Scientist: The target is an HPt domain-containing protein from a Bacteroidales bacterium, with the sequence MIDRTTFTSMYENFDKEVIDEIIEIFIREYPTRIKELEKDIQAHDFDSLAKHAHSIKGVIANFYDEDARQIAFQLEKKGKSLDSSGLDEDLLLLKKACEHLMAELNEIRKNYR

The starting antibody Fv, numbered sequentially along each chain, is VH: QVQLVQSGAEVKKPGSSVKVSCKASGGDLFNFSTSWVRQAPGQGLEWMGWILIYIDKRNYAQKFQGRVIITADESSNTAYMELNSLKSEDTAVYYCAKLEPVKVKDGDKTKLEGVLIWGQGTMVTVSS VL: DIVLTQTPLSLPVSLGDQASISCRSSQSVVNNDGSTYLHWYLQKPGQSPKLLIYKVSIRLSGVPDRFSGSGSGTDFTLKISRVEAEDLGVYFCSQTNKNSPLTFGAGTKLELK

The predicted pose of the binder on its target:
Amino acid sequence: MIDRTTFTSMYENFDKEVIDEIIEIFIREYPTRIKELEKDIQAHDFDSLAKHAHSIKGVIANFYDEDARQIAFQLEKKGKSLDSSGLDEDLLLLKKACEHLMAELNEIRKNYR
Amino acid sequence: QVQLVQSGAEVKKPGSSVKVSCKASGGDLFNFSTSWVRQAPGQGLEWMGWILIYIDKRNYAQKFQGRVIITADESSNTAYMELNSLKSEDTAVYYCAKLEPVKVKDGDKTKLEGVLIWGQGTMVTVSS
Amino acid sequence: DIVLTQTPLSLPVSLGDQASISCRSSQSVVNNDGSTYLHWYLQKPGQSPKLLIYKVSIRLSGVPDRFSGSGSGTDFTLKISRVEAEDLGVYFCSQTNKNSPLTFGAGTKLELK
């Protein structure tokens, strides 16, 4: 869930078009980011898993959804520590959290169009 | 928590260019804006522009449009400001400043607010 | 652009004095969320600006309670109840009400008589 107060405070200094673009890019790129994580897990490519999880964690941080960010961070930590346990479950949790995040972002972006 | 370290002082001739770097540690430049602000000796602060790396977007103050180029290298976590066609009035300390979430107390509540974290500054002297 | 006018430009004091610094904006700095994005910085000689007060009256962590900010609309004040040697330097107001440009007051030099 997005911390709406923090989101508003951090982005008040930006043009509405810039804020809309930040949201649009995340939503547009999300399917590709998830496919990359799936591929990394299937291939047991822990280095790529850590890098791709770090990247989506960084993008999610823009939106102040701490729950989604923490799930991405868990994937990053497991990639760094070569821990294969529970990766499919963690990815499923991330997908659910990000789908909820994107639904919230689509609601919020109406204020910036 | 985020620290910004800038490149060292420079002495330049009129008509030349300068490129100042700003390296972040303890956080990424990727998210939220990084601004460049200058301060001529004995003068106030003057905003020059910002970069938002995530969407590859830049915005420059009208006074500097056409002379300033703000770039970044995500892999080295470093932002750059290049000022071209230098004049003596460009003699100033140049700062990078990053917009960062910082914990703030408001009564009993703790919340995150966007504030600027400043580098140490880079003196650029333009003289004949 | 929003112009910030500070008075006085120089404020000579004795240690222990009260000090009062004014900042007037050329237009309202109240944003759509009802917050006023007017901030106060202290710049000590040879140092970068350091944020003291944000959004008119909120002290950052570590800022002594002898500093207080107040104001509304276009008129804002920073007060120091008892000036200490560490408080000497130049005080700037700034506004982040618009995405660009960020603007600053010209500064008030707080100095010993």
């Amino acid at each position: 869930m997005i911390d709406r107060t923090t989101f508003t405070s951090m982005y008040e200094n930006f043009d509405k078009e810039v804020i809309d673009e930040i949201i649009e890019i995340f939503i547009r790129e999300y399917p590709t980011r998830i496919k990359e994580l799936e591929k990394d897990i299937q291939a047991h490519d822990f280095d790529s898993l850590a890098k791709h999880a770090h990247s989506i964690k960084g993008v999610i941080a823009n939106f102040y959804d701490e729950d989604a960010r923490q799930i991405a961070f868990q994937l990053e930590k497991k990639g760094k520590s070569l821990d294969s346990s529970g990766l499919d479950e963690d990815l499923l949790l991330l997908k659910k959290a990000c789908e909820h995040l994107m639904a919230e972002l689509n609601e919020i972006r109406k204020n910036y169009r | 928590q985020v620290q910004l370290v800038q490149s060292g002082a420079e002495v330049k001739k009129p008509g030349s260019s300068v490129k100042v770097s700003c390296k972040a540690s303890g956080g990424d430049l990727f998210n939220f804006s990084t601004s460049w602000v200058r301060q001529a000796p004995g003068q106030g602060l003057e905003w020059m522009g910002w970069i938002l790396i995530y969407i590859d977007k830049r915005n420059y103050a009208q006074k500097f449009q056409g002379r300033v180029i703000i770039t970044a290298d995500e892999s080295s976590n470093t932002a750059y400001m290049e000022l071209n066609s230098l004049k003596s009035e460009d003699t100033a300390v140049y700062y990078c400043a990053k917009l960062e979430p910082v914990k703030v107390k408001d009564g009993d509540k703790t919340k995150l607010e966007g504030v600027l974290i400043w580098g140490q500054g880079t003196m650029v002297t333009v003289s004949s | 652009d929003i112009v910030l006018t500070q008075t006085p430009l120089s404020l000579p004091v004795s240690l222990g004095d009260q000090a009062s610094i004014s900042c007037r904006s050329s237009q309202s700095v109240v944003n759509n969320d009802g917050s006023t994005y007017l901030h106060w910085y202290l710049q000590k000689p040879g140092q970068s600006p350091k944020l003291l007060i944000y959004k008119v009256s909120i002290r950052l962590s570590g800022v002594p309670d002898r500093f207080s900010g107040s104001g509304s609309g276009t008129d804002f004040t920073l007060k120091i109840s008892r000036v200490e040697a560490e408080d000497l330097g130049v005080y700037f107001c700034s506004q982040t009400n618009k995405n660009s440009p960020l603007t600053f007051g010209a500064g008030t030099k707080l100095e010993l008589k």

Colleague: Every structure and outcome here is a computational prediction, and none comes from an assay.

Scientist: What happens with alanine in place of light-chain Ser100?

Colleague: The mutant ranks about level with the starting design, which remains our reference. Neither residue makes a lasting contact with the target from this spot in CDR-L3.

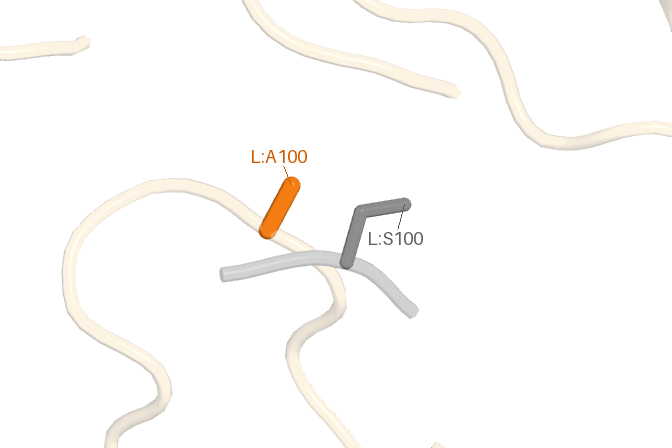
Alanine in place of light-chain Ser100, with no target residue near enough to draw; close-ups show old side chains in gray, new ones in orange and target residues in blue. Each close-up shows one of several predicted models, with close polar atoms joined by dashes; the text goes by what most predictions agree on, which may be fewer bonds.

Scientist: And aspartate in place of heavy-chain Gly114?

Colleague: That ranks far worse. The CDR-H3 glycine just grazes the target's Ser9 and Met10, and the mutant has no reliable predicted binding position. There may be no room for a side chain, or the loop may need glycine's backbone freedom.

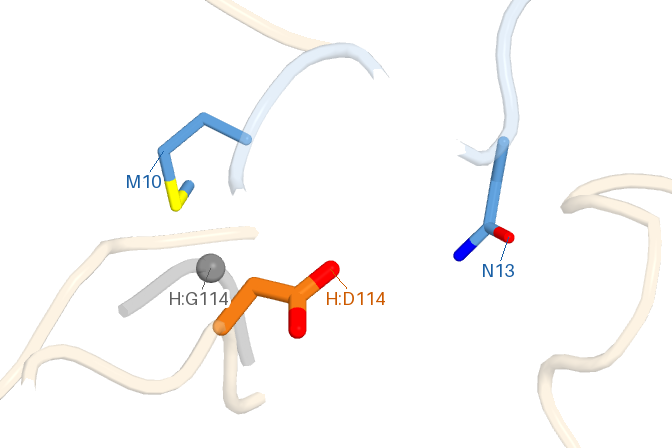
Aspartate in place of heavy-chain Gly114, with the target's Met10 and Asn13.

Scientist: How about arginine in place of heavy-chain Tyr54, together with threonine in place of heavy-chain Leu112?

Colleague: The pair ranks worse, and its placement on the target is uncertain. Tyr54, in CDR-H2, lies against the target's Ile22, Ile25 and Val59 and hydrogen-bonds to the backbone of Phe26. Leu112, in CDR-H3, rests on the target's Thr6 and Tyr64. A charged arginine seems ill suited to the tyrosine's hydrophobic patch, but either mutation could be responsible.

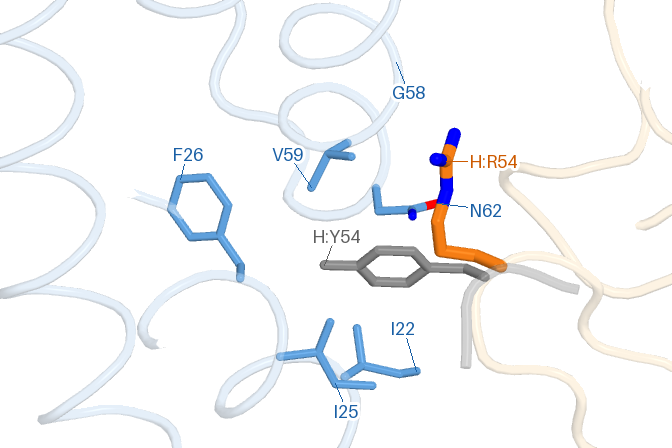
Arginine in place of heavy-chain Tyr54, with the target's Ile22, Ile25, Phe26, Val59 and Asn62.

Scientist: What about asparagine in place of heavy-chain Phe32, with aspartate in place of light-chain Asn97?

Colleague: This mutant ranks better and becomes the reference. In CDR-H1, the phenylalanine packs against the target's Met10, Tyr11, Asn62 and Tyr64. Asparagine keeps the Met10 contact, hydrogen-bonds to Tyr64 and bonds through its backbone to Asn62. Position 97, in CDR-L3, only brushes the target's Glu12 and Asn13 either way, while light-chain Asn31 loses a hydrogen bond to Glu12. The new polar contacts might explain the gain, though neither mutation appears alone.

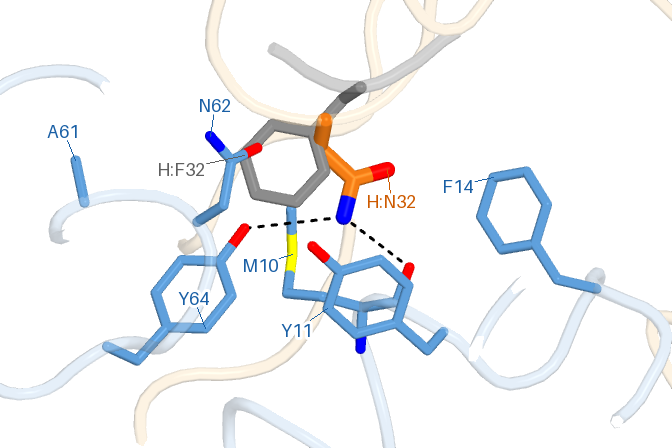
Asparagine in place of heavy-chain Phe32, with the target's Met10, Tyr11, Asn62 and Tyr64.

Scientist: Suppose we have asparagine in place of heavy-chain Phe30?

Colleague: The ranking hardly moves, so phenylalanine stays. Its packing against the target's Gly58 and Val59 gives way to a backbone hydrogen bond with Asn62. Heavy-chain Tyr54 gains contact with the target's Phe26, and heavy-chain Leu112 loses a backbone bond to Thr6. These exchanges may cancel.

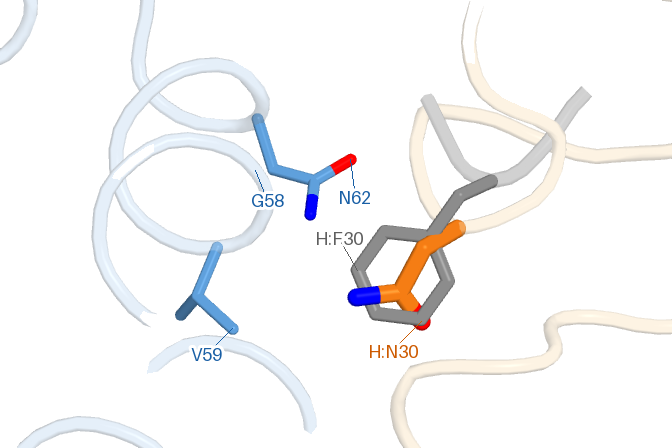
Asparagine in place of heavy-chain Phe30, with the target's Gly58, Val59 and Asn62.

Scientist: Next door, what does tryptophan in place of heavy-chain Asn31 do?

Colleague: It ranks worse. The asparagine only skims the target's Gly58, Ala61 and Asn62, whereas tryptophan settles against Gly58, Val59 and Asn62. But heavy-chain Phe30 loses its contacts with Gly58 and Val59, and heavy-chain Asn32 loses its backbone bond to Asn62. Light-chain Lys98 picks up the target's Arg113, yet the bulky ring seems to gain its own contacts at its neighbors' expense.

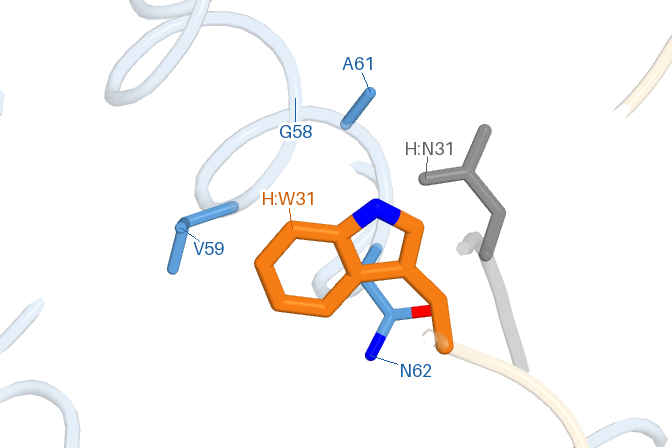
Tryptophan in place of heavy-chain Asn31, with the target's Gly58, Val59, Ala61 and Asn62.

Scientist: And histidine in place of heavy-chain Gly114, plus tyrosine in place of light-chain Asn32?

Colleague: Together they rank far worse, with no dependable model of the complex. In the reference, the glycine's backbone hydrogen-bonds to the target's Ser9, and the CDR-L1 asparagine scarcely reaches Lys16. Given the aspartate result, I suspect position 114, although the tyrosine could contribute.

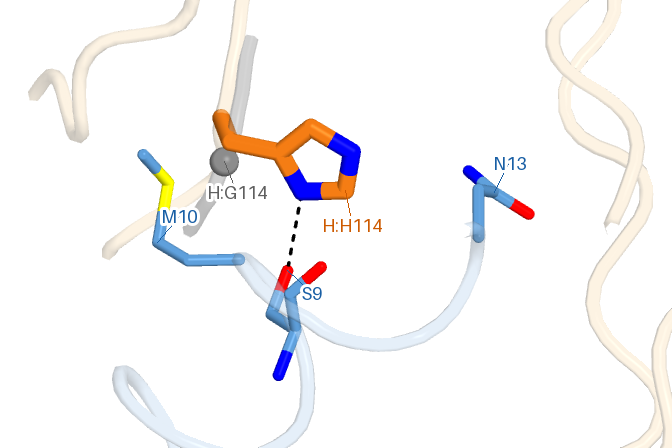
Histidine in place of heavy-chain Gly114, with the target's Ser9, Met10 and Asn13.

Scientist: How does glutamate in place of heavy-chain Asn31 fare?

Colleague: It ranks much the same, and the reference stands. Glutamate leans on the target's Ala61, where asparagine makes only glancing contact, but its charge finds no salt-bridge partner.

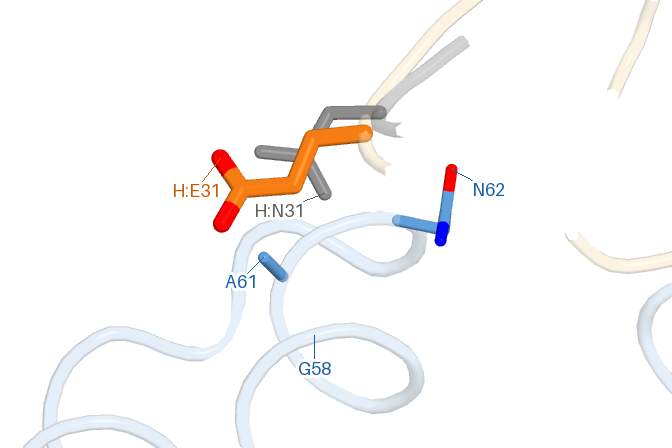
Glutamate in place of heavy-chain Asn31, with the target's Gly58, Ala61 and Asn62.

Scientist: What about proline in place of heavy-chain Ile53?

Colleague: Proline ranks better and is carried forward. Neither residue holds a steady contact with the target, and heavy-chain Phe30 even loses its packing on the target's Gly58 and Val59, so the contacts don't explain it. Proline restricts the backbone and might steady CDR-H2 between Leu52 and Tyr54, but that is conjecture.

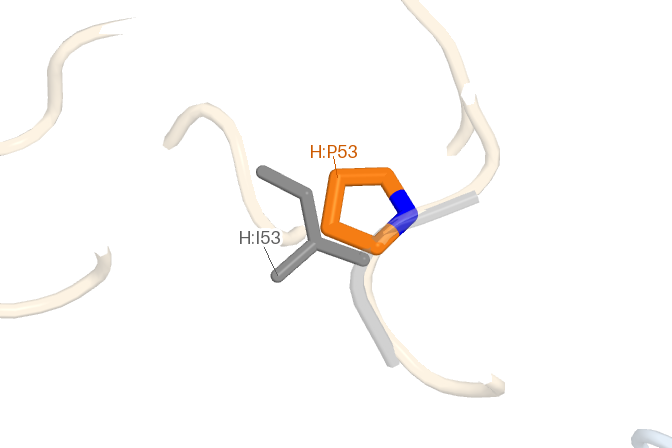
Proline in place of heavy-chain Ile53, with no target residue near enough to draw.

Scientist: Moving to CDR-L3, what about tyrosine in place of light-chain Thr96?

Colleague: There is no real change in rank. Threonine hydrogen-bonds to the target's Glu12 and sits against Asn13. Tyrosine keeps only the Asn13 contact, so that hydrogen bond looks dispensable.

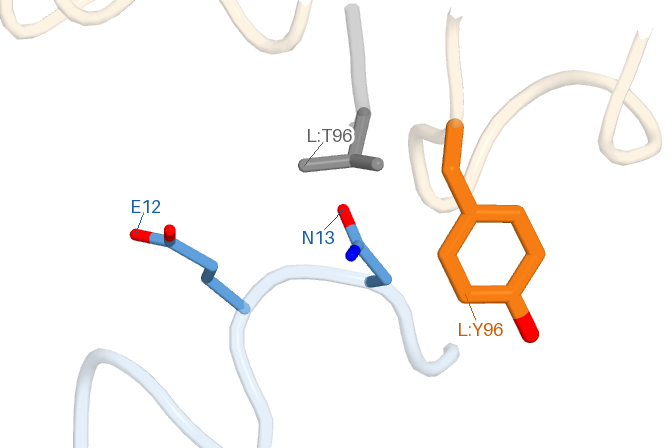
Tyrosine in place of light-chain Thr96, with the target's Glu12 and Asn13.

Scientist: And arginine in place of that same Thr96?

Colleague: It also ranks level, so threonine stays. One might expect a salt bridge with the target's Glu12, but arginine instead hydrogen-bonds to the backbone of Ser9 and gives up both of threonine's contacts. A nearby opposite charge doesn't guarantee pairing.

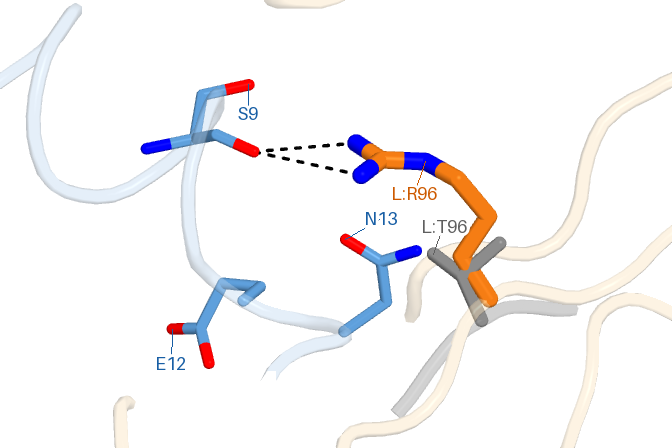
Arginine in place of light-chain Thr96, with the target's Ser9, Glu12 and Asn13.

Scientist: What comes of leucine in place of heavy-chain Ile55?

Colleague: The two rank alike, and isoleucine is retained. It touches the target's Glu21, Ile22 and Ile25 from CDR-H2, while leucine misses Ile25. Heavy-chain Asp28 gains a salt bridge to the target's Lys57 and contacts with Gly58 and Ala61, but heavy-chain Asn32 and Ser33 lose packing against the target's Met10, Tyr11 and Phe14. Contacts seem to be redistributed without net benefit.

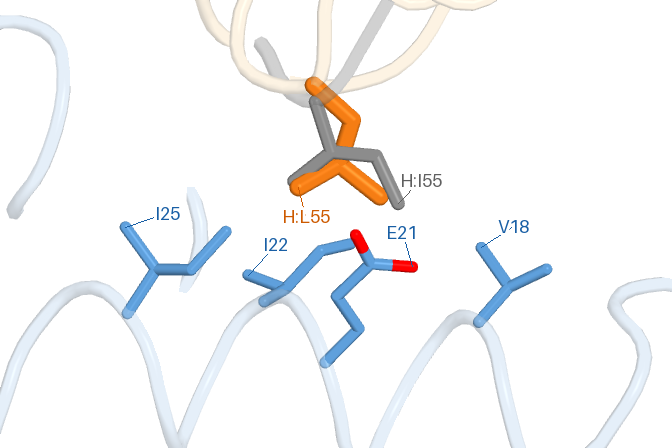
Leucine in place of heavy-chain Ile55, with the target's Val18, Glu21, Ile22 and Ile25.

Scientist: How about methionine in place of light-chain Tyr37?

Colleague: We have a new reference, as this mutant ranks better. Both residues pack against the target's Glu12 from CDR-L1, but the surroundings shift. Light-chain Lys55 gains a salt bridge to Glu12, and heavy-chain Asn31 a hydrogen bond to the target's Tyr64. Against that, heavy-chain Glu113 comes near Glu12's like charge, and hydrogen bonds are lost from heavy-chain Leu112 to the target's Thr6 and from light-chain Tyr54 to Ser9. Removing the tyrosine may let Glu12 reach the lysine.

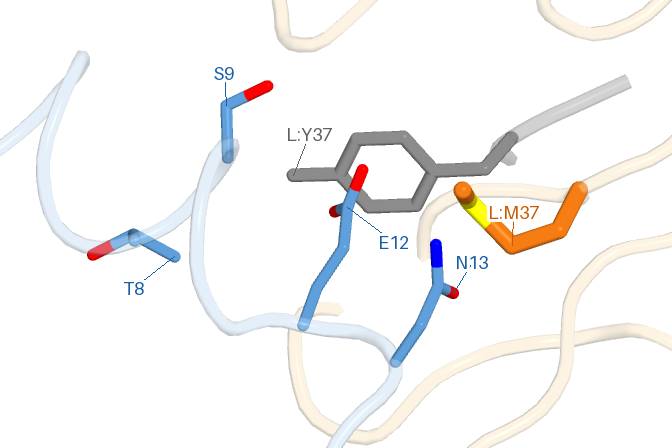
Methionine in place of light-chain Tyr37, with the target's Thr8, Ser9, Glu12 and Asn13.

Scientist: And tyrosine in place of heavy-chain Leu112?

Colleague: It ranks neither better nor worse, so leucine remains. Both rest on the target's Thr6, and the larger ring finds no additional partner.

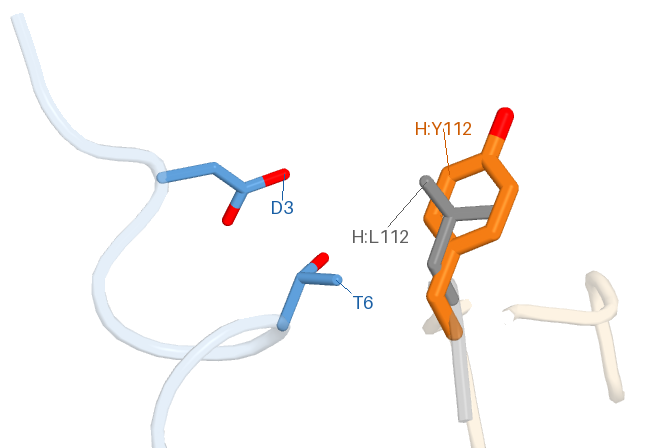
Tyrosine in place of heavy-chain Leu112, with the target's Asp3 and Thr6.

Scientist: What does valine in place of heavy-chain Asn31 give?

Colleague: A mutant that ranks better and takes over as the reference. Asparagine by now touches the target's Ala61 and hydrogen-bonds to Tyr64. Valine gives up that bond but nestles against both Ala61 and Asn62. Farther off, light-chain Asn99 gains packing and a hydrogen bond with the target's Asn13, while light-chain Thr96 loses its bond to that residue. Considering tryptophan and glutamate in earlier references, a compact nonpolar side chain appears to fit this helix surface best.

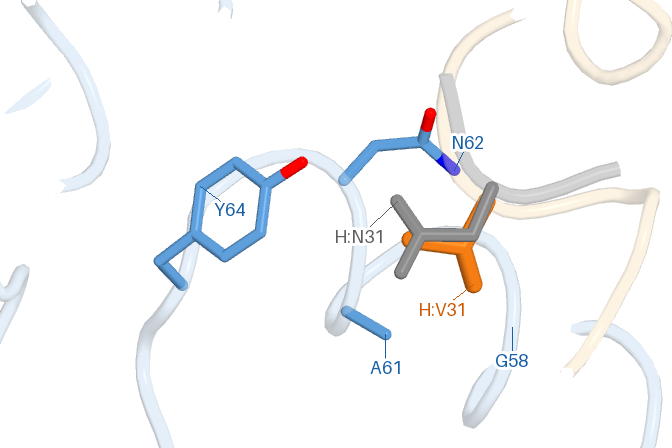
Valine in place of heavy-chain Asn31, with the target's Gly58, Ala61, Asn62 and Tyr64.

Scientist: What about phenylalanine in place of light-chain Met37?

Colleague: The rank is essentially unchanged, and methionine stays. Phenylalanine keeps the contact with the target's Glu12 and adds Asn13. In the light chain, Thr96 regains its bond to Asn13 and Asp33 escapes Glu12's like charge, but Asn31 and Asn99 lose their bonds to Glu12 and Asn13, respectively. Since a ring is tolerated, tyrosine's drawback may have been its hydroxyl.

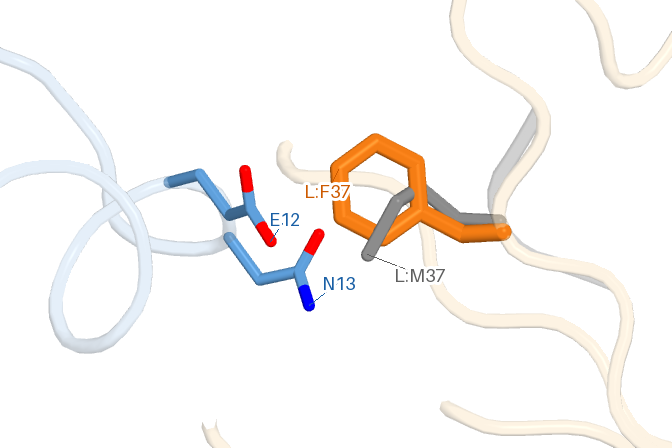
Phenylalanine in place of light-chain Met37, with the target's Glu12 and Asn13.

Scientist: And lysine in place of heavy-chain Leu112?

Colleague: That ranks on a par with the reference, which keeps leucine. Lysine only grazes the target's Thr6 and Ser9, so leucine's packing on Thr6 seems to matter little. Light-chain Tyr54 and Thr96 gain hydrogen bonds to the target's Glu12 and Asn13, respectively, while light-chain Asn99 lets go of Asn13.

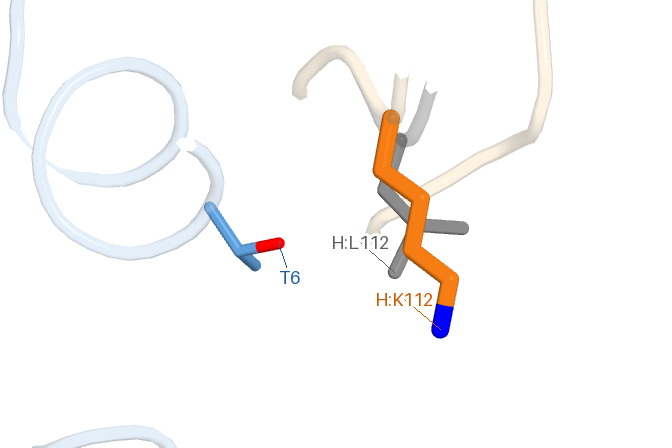
Lysine in place of heavy-chain Leu112, with the target's Thr6.

Scientist: Which design comes out best overall?

Colleague: The one with heavy-chain Val31, Asn32 and Pro53 and light-chain Met37 and Asp97. It ranks far better than the start, and its interface is predicted with confidence.

Its sequence is VH: QVQLVQSGAEVKKPGSSVKVSCKASGGDLFVNSTSWVRQAPGQGLEWMGWILPYIDKRNYAQKFQGRVIITADESSNTAYMELNSLKSEDTAVYYCAKLEPVKVKDGDKTKLEGVLIWGQGTMVTVSS VL: DIVLTQTPLSLPVSLGDQASISCRSSQSVVNNDGSTMLHWYLQKPGQSPKLLIYKVSIRLSGVPDRFSGSGSGTDFTLKISRVEAEDLGVYFCSQTDKNSPLTFGAGTKLELK

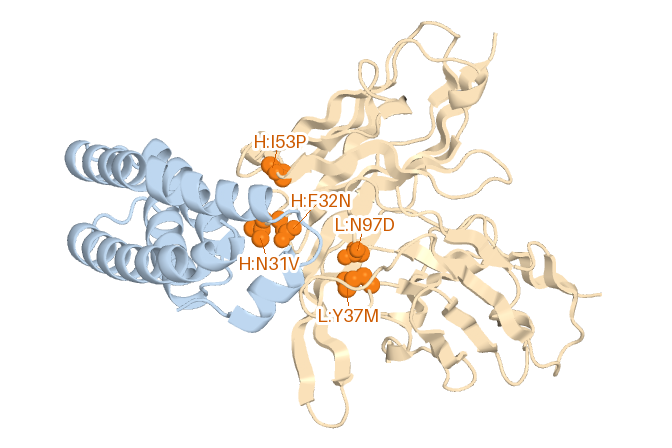
The whole final complex, with the target in pale blue, the binder in pale orange and side chains that differ from the start as orange spheres.

Scientist: So what does this target want from a binder?

Colleague: The predictions favor hydrophobic cover for its Phe14, Ile22, Ile25 and Val59, supplied mainly by heavy-chain Trp50, Leu52, Tyr54 and Ile55, with heavy-chain Lys57 pairing with the target's Glu21. Proline at heavy-chain 53 helps without any steady contact.

Around the target's Ala61, Asn62 and Tyr64, they favor a small nonpolar residue at heavy-chain 31. Asparagine at heavy-chain 32 supplies hydrogen bonds, though its gain is shared with light-chain Asp97. Heavy-chain Leu99 and Pro101 cover the target's Met10, and heavy-chain Gly114 bonds to Ser9. The target's Glu12 suits methionine or phenylalanine at light-chain 37 and a positive partner in light-chain Lys55, while light-chain Asn99 holds the target's Asn13.

Light-chain 96 and heavy-chain 112 accept varied side chains with little effect. The predictions argue against tryptophan-sized bulk at heavy-chain 31, less firmly against arginine at heavy-chain 54, and most strongly against replacing heavy-chain Gly114.